Antibody substitutions against a mycobacterial membrane protein

The target is the alanine and proline rich membrane protein from Mycobacterium.

Target sequence: MATLAVAIVGWFRPVPTSKPPAAPTYTSQQVADAKAKVCAAYEKVHEAVQTNFARDKGTDPNQQLLVAVTGQQALVAGSVYLQTTLSEQPAAPPDLTAAVRKLIDVFQSLTIEYLNGRGSPDVDPSLRAGDEATLAIEGICK

Starting antibody Fv, with heavy (HC) and light (LC) chains each numbered sequentially: VH: QVQLQESGPGLVKPSQTLSLTCSFSGFSLSTPSNGVGWIRQPSGKGLEWLAHIYYNDQKNYNPSLKSRLTISKDTSKNQVSLKITSVTAADTAVYFCAHGRGFMLILAYWGQGTLVTVSS VL: DIQMTQSTSSLSASVGDRVTITCRASQSINYYLNWYQQKPGKAVKLLIYYSSELQSGVPSRFSGSGSGTDYTLTISSLQQEDFATYFCQQHNLATSTFGQGTKLEIK

All structures and binding effects described here are computed, and none has been measured.

1. The starting design is the first template, the best design so far against which a mutant is judged. HC S33 hydrogen-bonds to target H46 and E138, HC Y54 touches target Q50 and A54, and HC F103 lies against target H46, V49 and Q50. What do HC S33N, Y54S and F103Q do together?

Prediction: The mutant comes out behind, with no reliably modelled pose. Removing two aromatic rings probably costs packing, though no single substitution can be blamed.

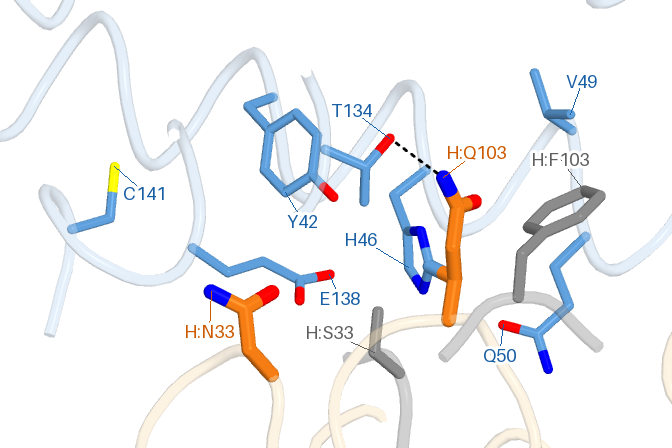
HC F103Q and S33N, old side chains gray and new ones orange, with target residues including H46, V49, Q50 and E138 in blue. In every panel, a dashed line is a polar contact in that particular model; only those that persist from model to model count as bonds in the text.

2. LC N92, in CDR-L3, only grazes target K57. How does LC N92D fare?

Prediction: Predicted binding is much stronger, and this mutant becomes the template. D92 forms a salt bridge with target K57, while a few contacts elsewhere come and go. Aspartate is about the size of asparagine, so the gain likely comes from adding a complementary charge without adding bulk.

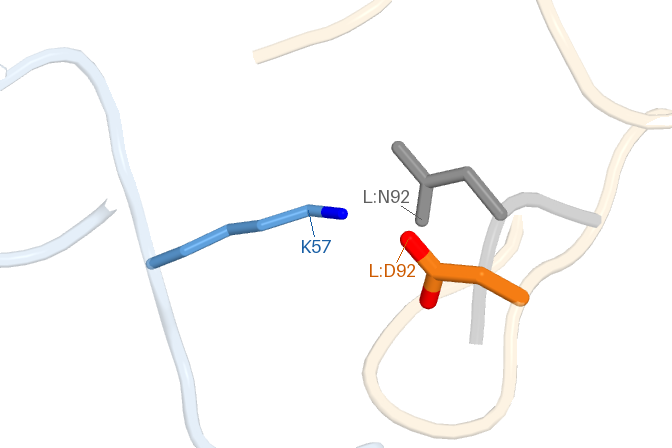
LC N92D beside target K57.

3. HC P32 touches target E43, and LC Y50 touches target D131. LC Y31 lies along target D124, L127 and R128 and hydrogen-bonds to D131. What follows from combining HC P32E, LC Y31K and LC Y50D?

Prediction: The predicted effect is strongly negative, and no dependable pose emerges. The new carboxylates would sit near target E43 and D131, making repulsion plausible, but that cannot be separated from the loss of both tyrosines.

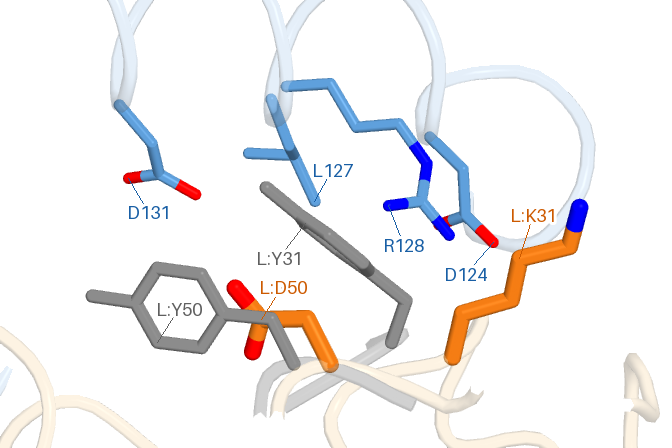
LC Y31K and Y50D overlaid on the template pose, with target D124, L127, R128 and D131.

4. LC N30, in CDR-L1, hydrogen-bonds to target S120 and touches L127. What does LC N30Y do?

Prediction: It is predicted to diminish binding. The ring reaches target Y114, G119 and V123, but the S120 bond disappears and LC Y32 loses its hold on target D131. These losses may outweigh the new contacts here and elsewhere.

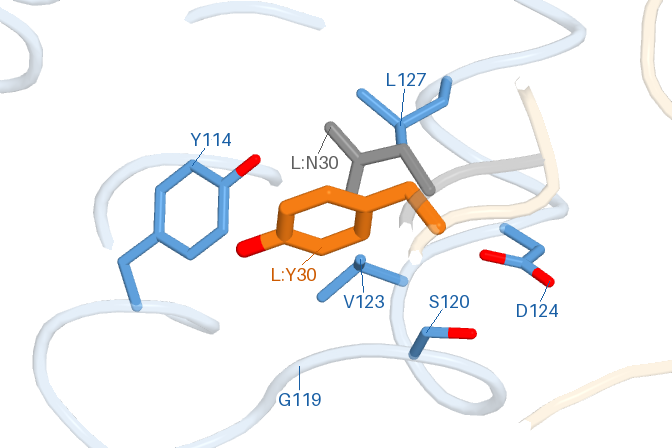
LC N30Y among target Y114, G119, S120, V123 and L127.

5. HC F103, in CDR-H3, rests against target H46, V49 and Q50. What is the effect of HC F103E?

Prediction: The mutant falls far behind in the prediction and cannot be placed with confidence. A carboxylate is costly to shield from water and is probably a poor replacement for a ring against this helix.

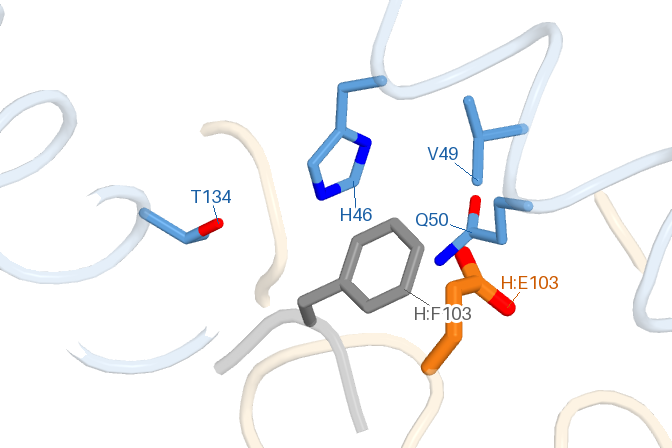
HC F103E overlaid on the template pose, with target H46, V49, Q50 and T134.

6. HC Y54, in CDR-H2, touches target Q50 in the current template. What happens when HC Y54F removes its hydroxyl?

Prediction: The substitution is predicted to boost binding and joins LC N92D in the template. F54 contacts both Q50 and A54 of the target, and HC N56 gains a hydrogen bond to target E47. The less polar ring may settle more easily beside the alanine's methyl group.

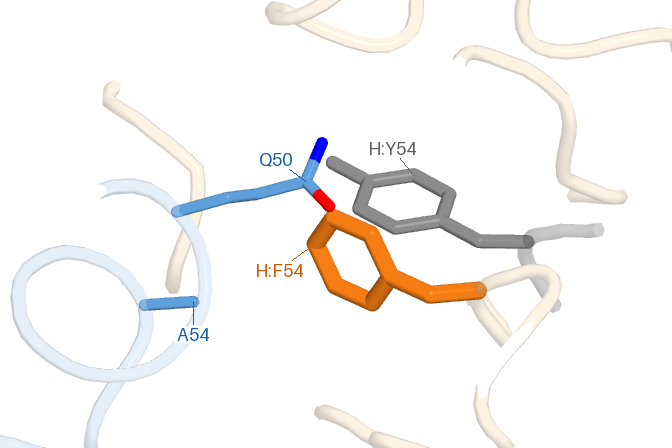
HC Y54F with target Q50 and A54.

7. LC Y50, in CDR-L2, leans against target D131. How does LC Y50K compare?

Prediction: Predicted binding is much weaker. K50 keeps the contact and adds a salt bridge to target D131, so the contacts do not explain the result. The tyrosine's broad ring may matter more here than charge pairing.

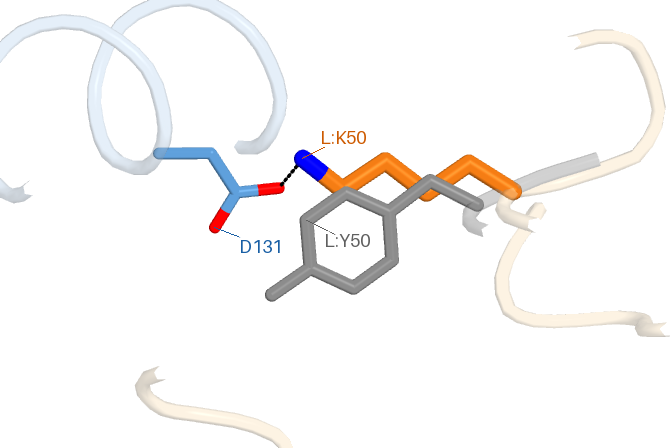
LC Y50K beside target D131.

8. HC N60, in CDR-H2, hydrogen-bonds to target D56 and the backbone of target A54. What does HC N60F do?

Prediction: It is predicted to diminish binding sharply, leaving the pose uncertain. Phenylalanine's side chain cannot make those hydrogen bonds and may be too bulky where the target helix gives way to a loop.

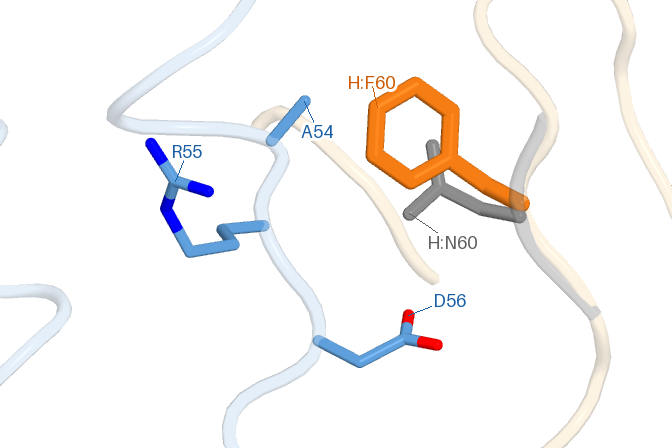
HC N60F overlaid on the template pose, with target A54, R55 and D56.

9. LC Y32, in CDR-L1, contacts target L127 and D131, hydrogen-bonding to the latter. What comes of LC Y32W?

Prediction: Predicted binding is about the same, and the template stays. W32 keeps only target L127, and the antibody shifts. HC P32 gains contacts with target H46 and E138, while other contacts lapse, including the HC S33 bond to H46. Gains and losses appear to cancel.

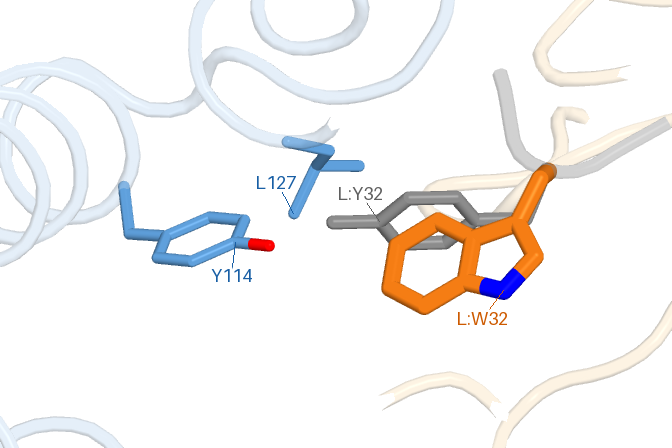
LC Y32W with target Y114 and L127, the template overlaid on the mutant's pose.

10. HC S33, in CDR-H1, hydrogen-bonds to target H46 and E138. Where does HC S33D land?

Prediction: It comes out far behind in the prediction, with no trustworthy pose. Serine can donate a hydrogen bond to target E138, whereas a charged aspartate cannot and would probably repel it.

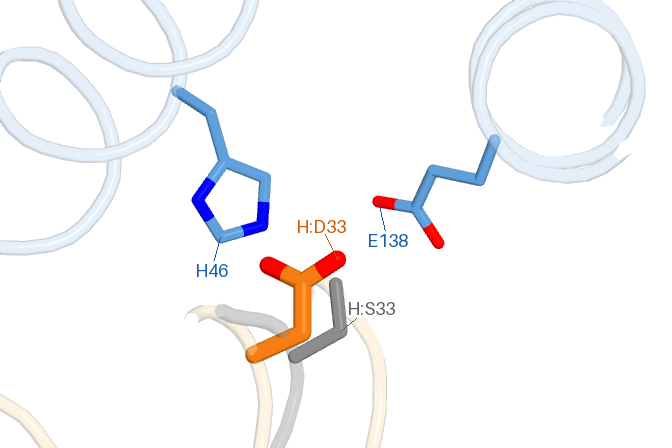
HC S33D overlaid on the template pose, with target H46 and E138.

11. LC D92 forms a salt bridge with target K57. What is expected of LC D92H?

Prediction: The predicted effect is large and negative, and the complex is not reliably modelled. Histidine is bulkier and mostly neutral. Together with mutant 2, this suggests that the position benefits from a negative charge.

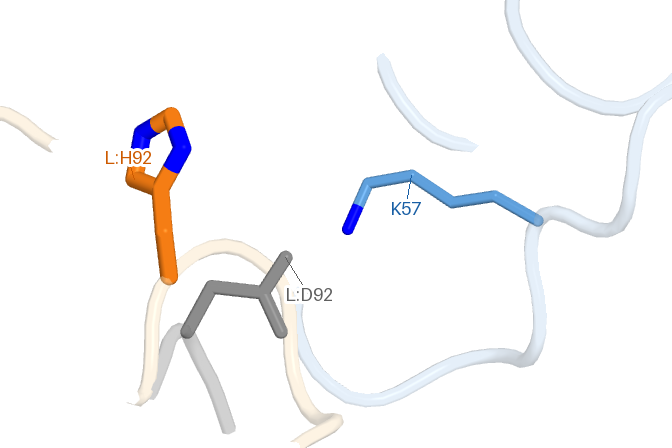
LC D92H overlaid on the template pose, with target K57.

12. HC P32 touches target E43, HC N56 hydrogen-bonds to target E47 and T51, and LC Y50 touches target D131. How do HC P32H, HC N56R and LC Y50H fare together?

Prediction: Predicted binding is weaker. HC H32 spreads across target Y42, E43, H46 and E138, HC R56 forms a salt bridge with target E47 but loses T51, and LC H50 hydrogen-bonds to target D131. The new contacts look reasonable and do not reveal which substitution is responsible.

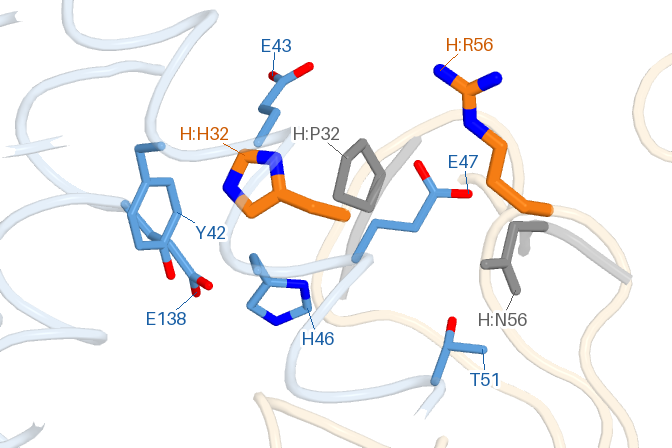
HC P32H and N56R with target Y42, E43, H46, E47, T51 and E138.

13. LC A94, in CDR-L3, sits against target A54. What does LC A94S do?

Prediction: The mutant is roughly level in the prediction and is not carried forward. S94 keeps the same contact, so either small side chain seems to fit. New contacts between HC Q58 and target T51 bring no evident advantage.

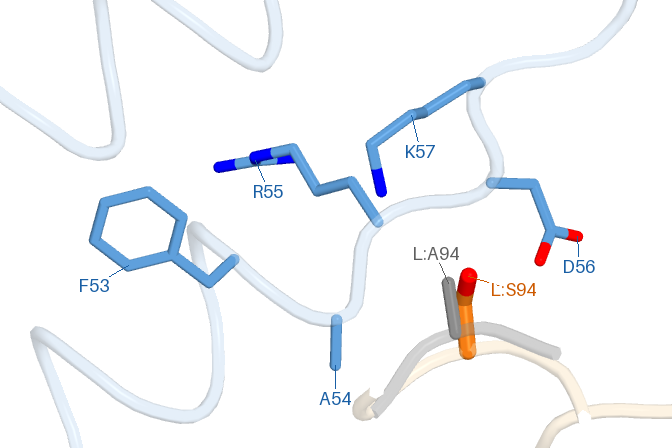
LC A94S beside target F53 through K57.

14. LC N30 hydrogen-bonds to target S120 and touches L127, LC L33 has no consistent target contact, and LC E53, in CDR-L2, only brushes target R128. What results from LC N30Y, L33V and E53S together?

Prediction: The mutant comes out ahead in the prediction and becomes the template. The pose shifts: LC Y30 hydrogen-bonds to target Q72 and rests on Y114, LC V33 just reaches target S120, and LC S53 contacts and hydrogen-bonds to target R128. HC contacts around target H46 and E138 also rearrange. Since LC N30Y alone falls behind an earlier template, its effect may depend on its neighbours and the pose, and no one substitution can take the credit.

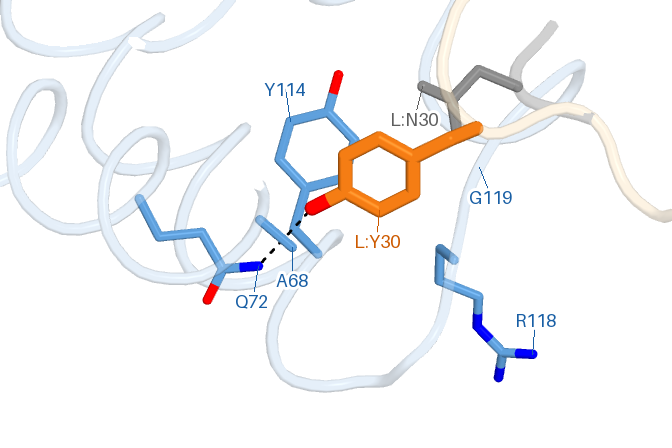
LC N30Y with target A68, Q72, Y114, R118 and G119, the template overlaid on the mutant's pose.

15. LC Y50 now lies across target D124, L127, R128 and D131 and hydrogen-bonds to D131. What does LC Y50H do by itself?

Prediction: The predicted effect is negative. H50 keeps the hydrogen bond and the contact with target L127, but loses D124 and R128. The smaller ring probably covers too little of this helix.

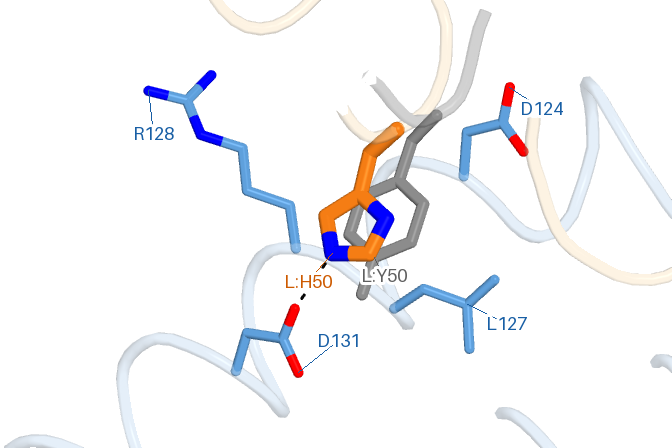
LC Y50H with target D124, L127, R128 and D131.

16. LC S51, in CDR-L2, hydrogen-bonds to target D124. How does LC S51K compare?

Prediction: It is predicted to diminish binding. K51 forms a salt bridge with target D124 and a hydrogen bond to S120. However, LC Y50 loses target D124, LC Y71 loses its bond to target S120, and HC F103 loses target T134. The long lysine seems to gain its partners at its neighbours' expense.

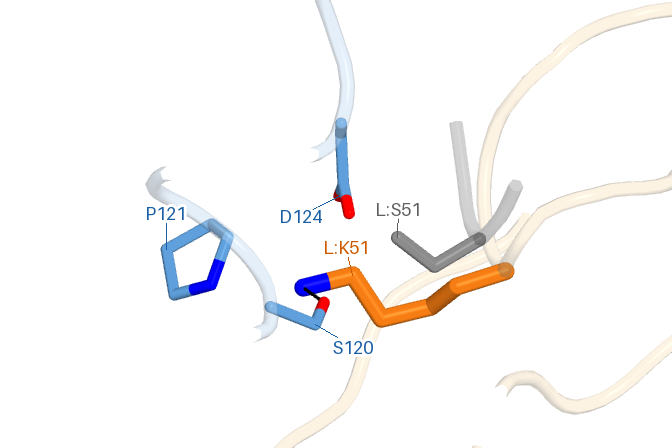
LC S51K with target S120, P121 and D124.

The best design overall is mutant 14, which carries HC Y54F and LC N30Y, L33V, E53S and N92D. It comes out far ahead of the starting design in the prediction, with a confidently modelled interface.

Final sequence: VH: QVQLQESGPGLVKPSQTLSLTCSFSGFSLSTPSNGVGWIRQPSGKGLEWLAHIFYNDQKNYNPSLKSRLTISKDTSKNQVSLKITSVTAADTAVYFCAHGRGFMLILAYWGQGTLVTVSS VL: DIQMTQSTSSLSASVGDRVTITCRASQSIYYYVNWYQQKPGKAVKLLIYYSSSLQSGVPSRFSGSGSGTDYTLTISSLQQEDFATYFCQQHDLATSTFGQGTKLEIK

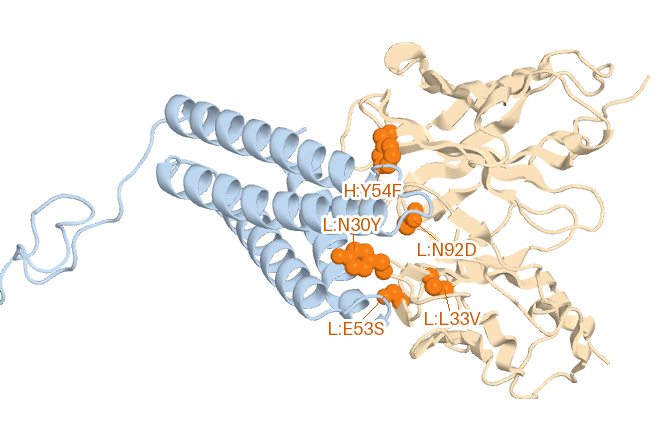
The final complex, with the target pale blue, the antibody pale orange and side chains that differ from the start as orange spheres.

The predictions favor aromatic side chains against this target's helices: phenylalanine at HC 54 beside target Q50 and A54, and tyrosine at LC 50 across target D124 to D131. They also favor keeping HC F103, which meets target T134 in the final pose. LC Y30, near target Q72 and Y114, is favored only in the combination with LC V33 and S53.

At the polar sites, the predictions favor short side chains. These are serine at HC 33 for target E138, asparagine at HC 60 for target A54 and D56, and serine at LC 51 for target D124. Aspartate is preferred at LC 92 beside target K57, although in the final pose it engages that lysine through packing and its own backbone rather than a salt bridge.

The predictions argue against placing carboxylates near the target's acidic residues, trading interface rings for charged or smaller side chains, and putting bulk where a short residue makes hydrogen bonds. Opposite charge alone is not enough either: lysine at LC 50 or 51 forms a salt bridge, yet predicted binding is weaker.